Scientist: The target is UPF0125 protein Ga0123462_0948, from Pseudomonadota.

Target sequence: MHVSVVYALPHQQFIEELDVPEGTTAEDAVRSSGLLEKCPEIDLKTNKLGIYAKLVQASQELYDGDRVEIYRSLPRKPRDAHAVDDKKARIRAKKERVSEEHSE

Starting minibinder: QEELYRRVAYYMQRFAAGEVPEGAEEQVRMIRRRLDELGLIKFSVLLMDFYLEALELSEEEREERRREADEILAELRKALQ

Colleague: All structures and binding effects here are predictions, not measurements, and may be mistaken.

Scientist: Does Leu46Arg in the binder reduce its affinity for the target?

Colleague: Yes, predicted affinity decreases. Leu46, on helix 3, rests against the target's Ala8, Leu9 and Arg72. Arginine trades that packing for a hydrogen bond to the Leu9 backbone, and the binder shifts, suggesting that this patch prefers a nonpolar partner. The starting design remains the template, the best so far, on which substitutions are made.

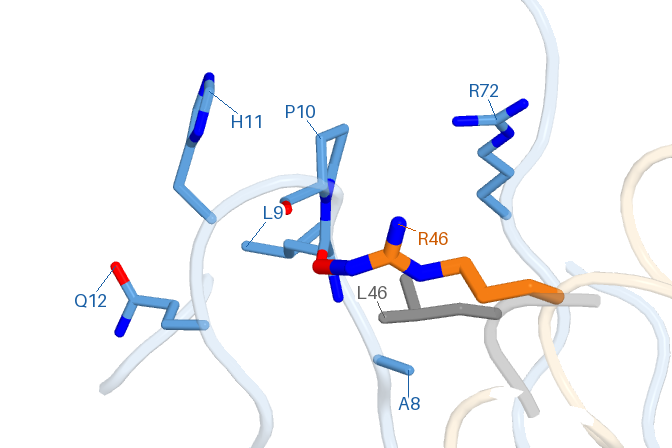
Leu46Arg is shown with the old side chain gray, the new one orange, and target residues including Ala8, Leu9 and Arg72 blue. Only one of the repeated predictions is pictured each time, with dashes for its possible hydrogen bonds; the text counts only contacts that most of the models share.

Scientist: How would you rate Glu68Phe, on helix 4?

Colleague: Very harmful to binding, by prediction. Glutamate forms a salt bridge with the target's Arg72, whereas phenylalanine lies against that residue and target Pro10. The packing apparently cannot replace the charge pairing.

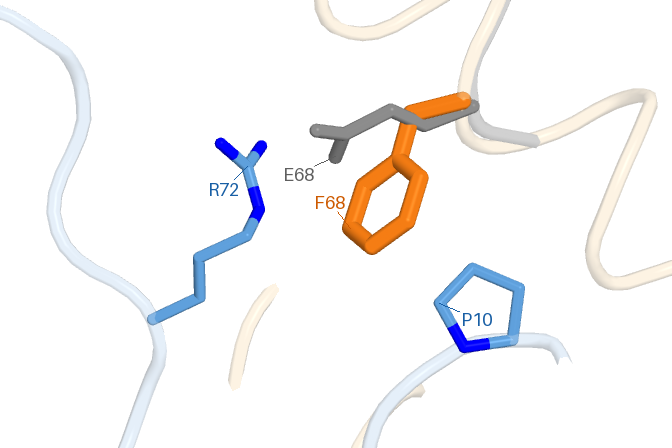
Glu68Phe is shown with target Pro10 and Arg72.

Scientist: Can Lys42Arg with Glu75Lys be regarded as beneficial?

Colleague: No, the pair is predicted to be detrimental. On helix 3, Lys42 fits against target Ala8, Pro10, Gln12 and Gln13. Arginine keeps only Gln13 of these and moves a hydrogen bond from the target's Pro10 backbone to that of His11. Binder position 75 exchanges its hydrogen bond to target His11 for contact with Pro10. Either substitution could be responsible.

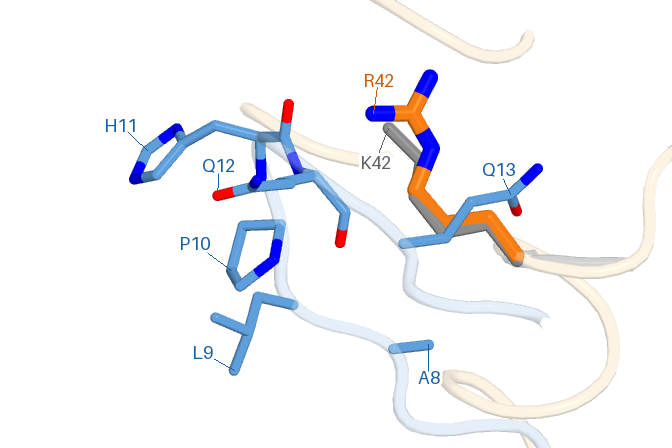
Lys42Arg is shown beside target residues Ala8 through Gln13.

Scientist: Weaker or stronger: the binder with Phe50Gln?

Colleague: Weaker, as modelled. Phe50, on helix 3, only grazes target Arg72, and glutamine makes no lasting contact, so the direct contacts explain little.

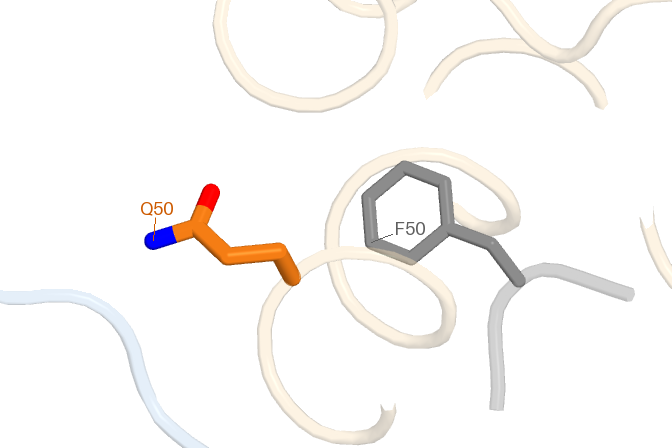
Phe50Gln is shown with no target residue close enough to draw.

Scientist: Is Arg32Leu with Glu61Arg an upgrade over the template?

Colleague: No, it's a predicted downgrade. Leucine on helix 2 still touches target Ala53 but gives up the salt bridge to target Glu69. On helix 4, position 61 moves from the target's Leu74 to Pro75. The lost bridge may matter, though the two effects are not separated.

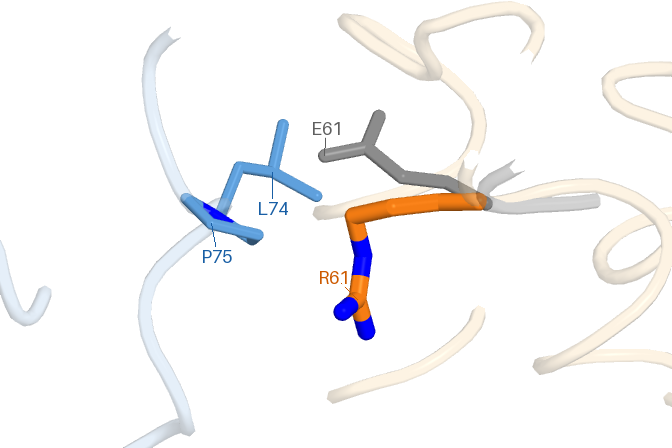
Glu61Arg is shown with target Leu74 and Pro75.

Scientist: Does Glu61Asp reduce affinity?

Colleague: Yes, computed affinity falls. Aspartate keeps the charge but is one carbon shorter, which may be why it loses glutamate's contact with target Leu74.

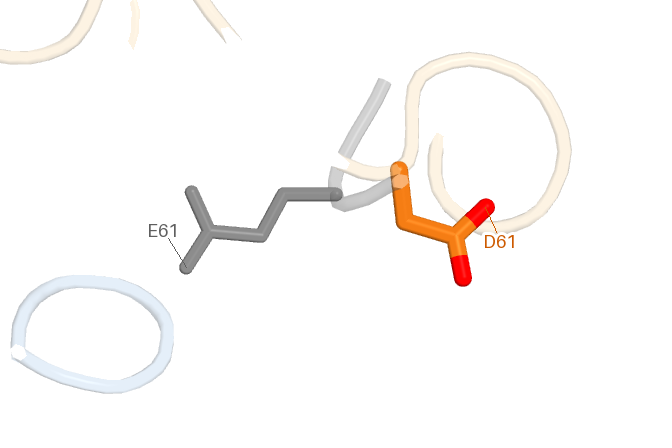
Glu61Asp is shown without any nearby target residue.

Scientist: Rate Glu75Arg as a change to binding.

Colleague: Harmful, the prediction suggests. This helix 4 position now hydrogen-bonds to the target's Pro10 backbone instead of His11. An acidic side chain may suit the histidine's surroundings better than a positive one.

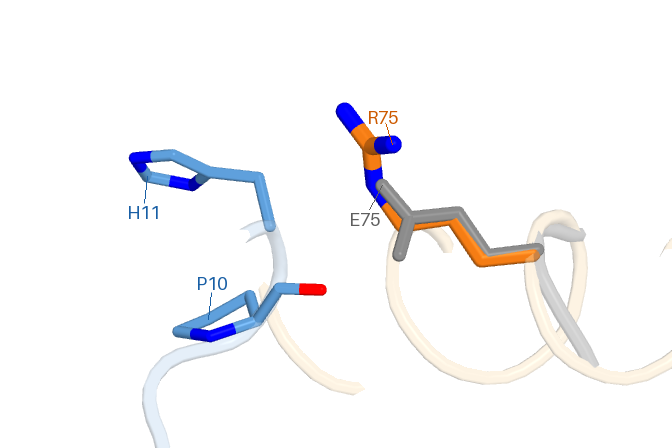
Glu75Arg is shown with target Pro10 and His11.

Scientist: Is Ser44Ala with Leu46Ala beneficial for engaging the target?

Colleague: No, it is modelled as detrimental. Neither alanine on helix 3 keeps a steady contact. Serine only brushes target Arg67, while leucine covers target Ala8, Leu9 and Arg72, so losing leucine is the likelier cause, though it is not isolated here.

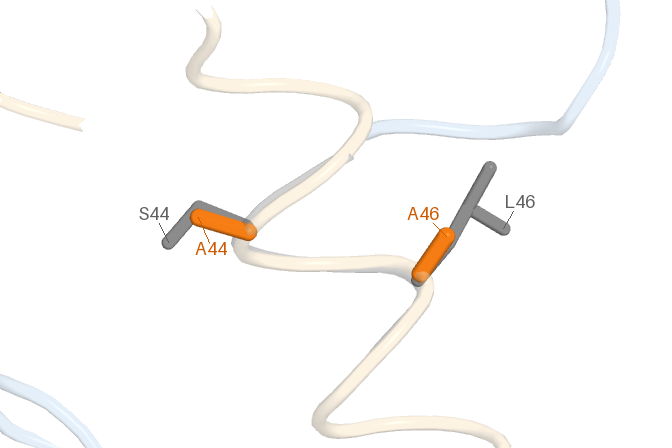
Leu46Ala and Ser44Ala are shown with no target residue in drawing range.

Scientist: Weaker or stronger with Glu75Asp?

Colleague: Neither, by prediction, so the template stays. Aspartate loses the hydrogen bond to target His11 and just skims it and Pro10, hinting that charge matters more here than that bond. The salt bridges from binder Glu53 and Glu56 to target Arg76 also vanish, so their loss in several earlier designs is a doubtful explanation for those results.

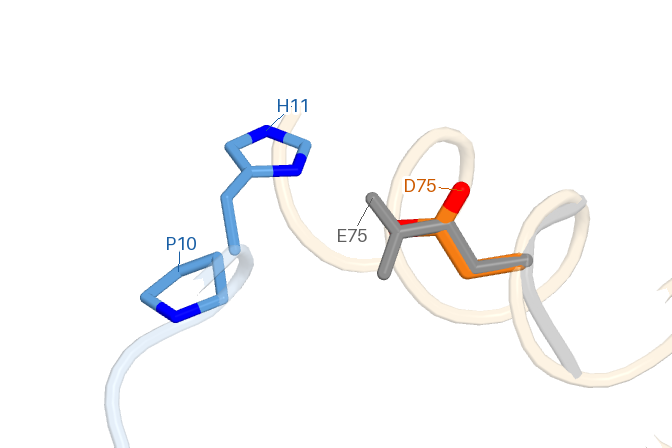
Glu75Asp is shown beside target Pro10 and His11.

Scientist: Is Met48Leu an upgrade for binding?

Colleague: No, it's a computed downgrade. Both side chains sit against target Ala53 and Tyr71 from helix 3, although binder Lys42 loses touch with target Ala8. Flexible methionine may fit better than branched leucine, but the contacts don't settle it.

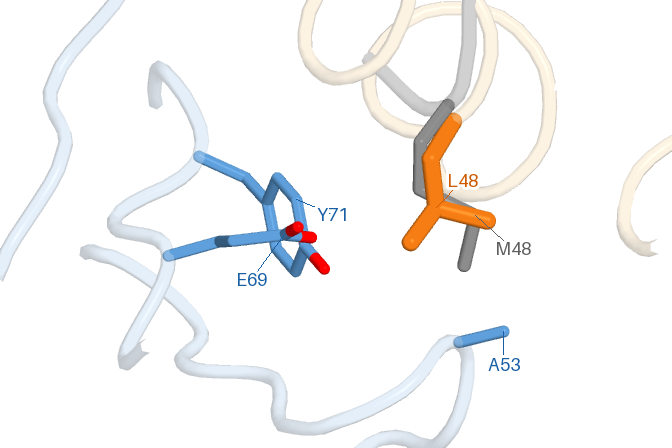
Met48Leu is shown with target Ala53, Glu69 and Tyr71.

Scientist: Does Arg32Lys lower affinity?

Colleague: No, predicted affinity increases, and this design becomes the template. Like arginine, lysine touches the target's Ala53 and pairs with its Glu69, close to its positively charged Arg67. Elsewhere, binder Arg29 reaches target Ala53, and binder Glu53 switches its salt bridge from target Arg76 to Arg72. Since lysine's own partners are unchanged, the gain may come from these adjustments.

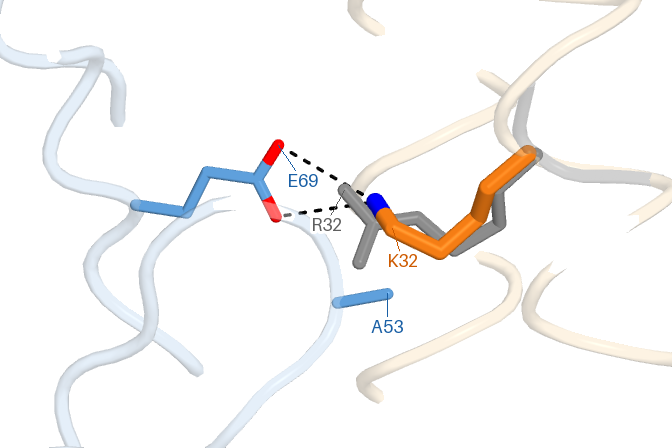
Arg32Lys is shown with target Ala53 and Glu69.

Scientist: How do you rate Met48Glu with Glu64Ile?

Colleague: Harmful, as predicted against the new template. Binder position 64 has no stable target contact before or after. Glutamate at 48 still meets target Ala53 and Tyr71, but placing a charge against these largely nonpolar groups is plausibly costly. A contribution from Glu64Ile can't be excluded.

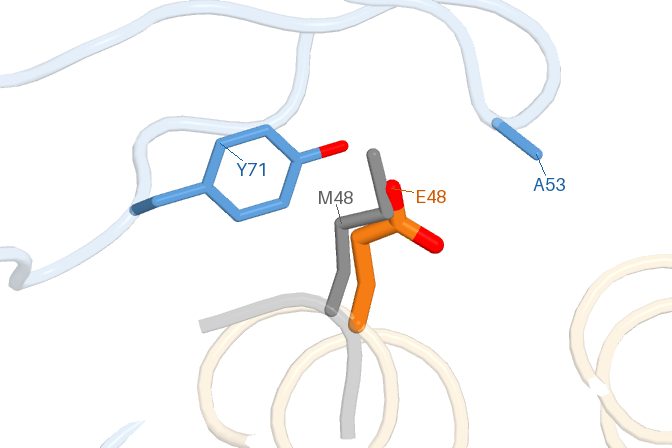
Met48Glu is shown with target Ala53 and Tyr71.

Scientist: Can Val45Tyr be considered beneficial?

Colleague: No, it is predicted to be severely detrimental. Valine, on helix 3, nestles among target Ala8, Glu69 and Tyr71. With tyrosine, the binder cannot be placed reliably on the target, probably because the ring is too large for that space.

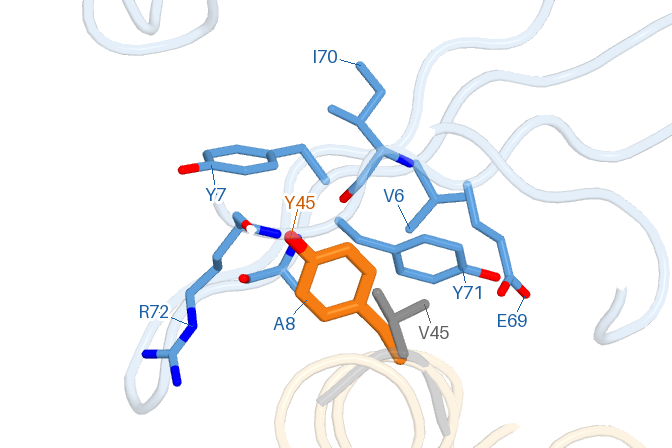
Val45Tyr is overlaid on the template's pose, with target residues including Ala8, Glu69 and Tyr71.

Scientist: Weaker or stronger: Val8Thr together with Glu53Gln?

Colleague: Stronger, as modelled, and both enter the template. Position 8, on binder helix 1, has no consistent target contact either way. On helix 3, glutamine replaces the salt bridge to target Arg72 with a hydrogen bond to its backbone, while staying against target Leu74. An amide can donate such a bond, unlike a carboxylate, which may help, though neither substitution is assessed alone.

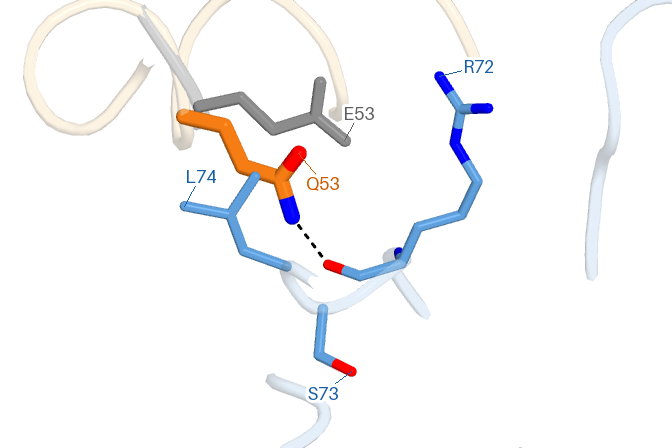
Glu53Gln is shown with target Arg72, Ser73 and Leu74.

Scientist: Is Asp49Glu an upgrade over that template?

Colleague: Yes, it's a predicted upgrade, and it is carried forward. This helix 3 residue keeps its salt bridge to target Arg72 and its hydrogen bond to that residue's backbone, and now also leans on target Tyr71. Binder Leu57 gains contact with target Leu74. The extra carbon seems to allow closer packing while preserving the polar bonds.

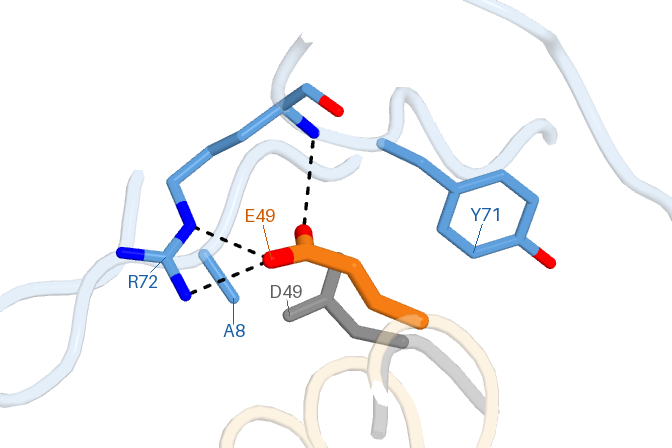
Asp49Glu is shown with target Ala8, Tyr71 and Arg72.

Scientist: Does Leu46Phe reduce affinity?

Colleague: Yes, affinity is expected to drop. The ring keeps leucine's contacts with target Ala8 and Leu9 and adds Pro10 and Arg72. However, binder Lys42 and Glu68 lose their packing against target Pro10, and binder Glu71 loses its hydrogen bond to target His11. The added bulk may displace useful neighbours.

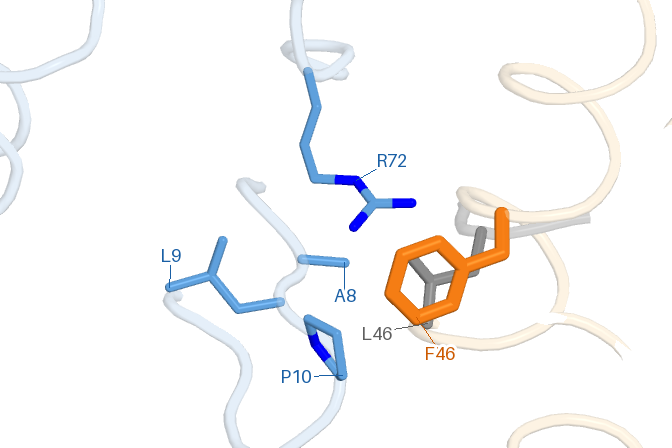
Leu46Phe is shown with target Ala8, Leu9, Pro10 and Arg72.

Scientist: Rate Asp36Arg combined with Glu60Tyr.

Colleague: Very harmful to predicted binding. On helix 2, Asp36 forms a salt bridge with target Arg67, whereas arginine puts like charges together. Binder Ile41 also loses contact with Arg67. Binder position 60 gives up only a glancing contact with target Arg79, so repulsion is the likelier cause, though the pair leaves that unproven.

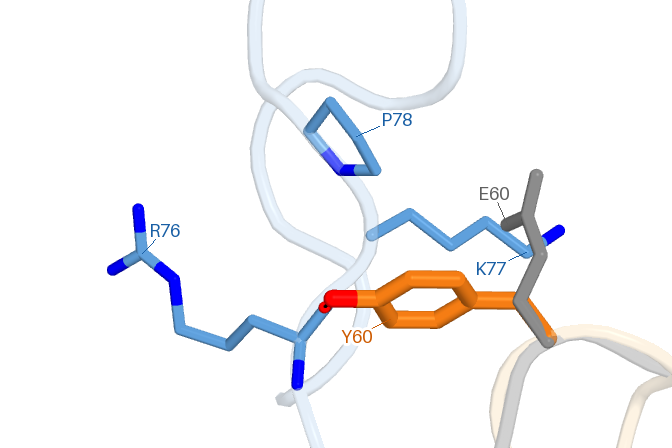
Glu60Tyr is shown with target Arg76, Lys77 and Pro78.

Scientist: Which design is best overall?

Colleague: The one carrying Val8Thr, Arg32Lys, Asp49Glu and Glu53Gln. It is predicted to bind far better than the start, with a confidently modelled interface.

Final sequence: QEELYRRTAYYMQRFAAGEVPEGAEEQVRMIKRRLDELGLIKFSVLLMEFYLQALELSEEEREERRREADEILAELRKALQ

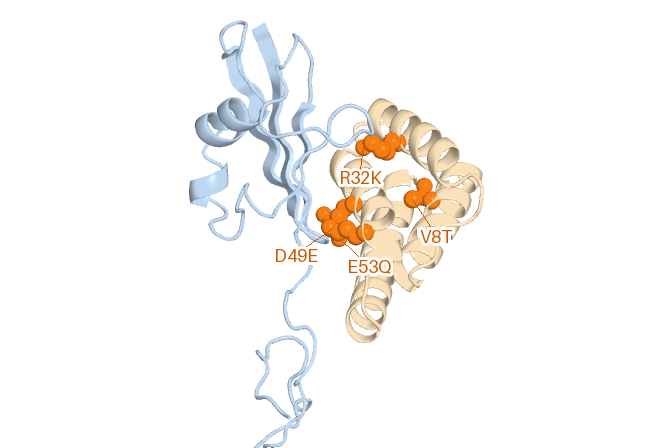
The final complex is shown with the target pale blue, the binder pale orange, and side chains that differ from the start as orange spheres.

Scientist: What does this target want from a binder?

Colleague: The predictions favor a closely fitted nonpolar face on binder helix 3: small Val45, medium-sized Leu46 and flexible Met48, against the target's Ala8, Leu9, Ala53 and Tyr71. Binder Ile41 and Leu52 extend that face, though neither is varied, and Lys42 bonds to the target's backbone at Pro10.

Around that face, they favor matched polar groups. The binder's Glu49 and Glu68 pair with target Arg72, and its Gln53 bonds to that residue's backbone. Binder Lys32 pairs with target Glu69, and binder Asp36 with target Arg67.

In the binder, they argue against aromatic rings at 45, 46 or 68, arginine at 46 or 75, leucine at 48, glutamine at 50 and shortening Glu61. Less directly, the paired substitutions caution against alanine at 46, a negative charge at 48 and a positive one at 36.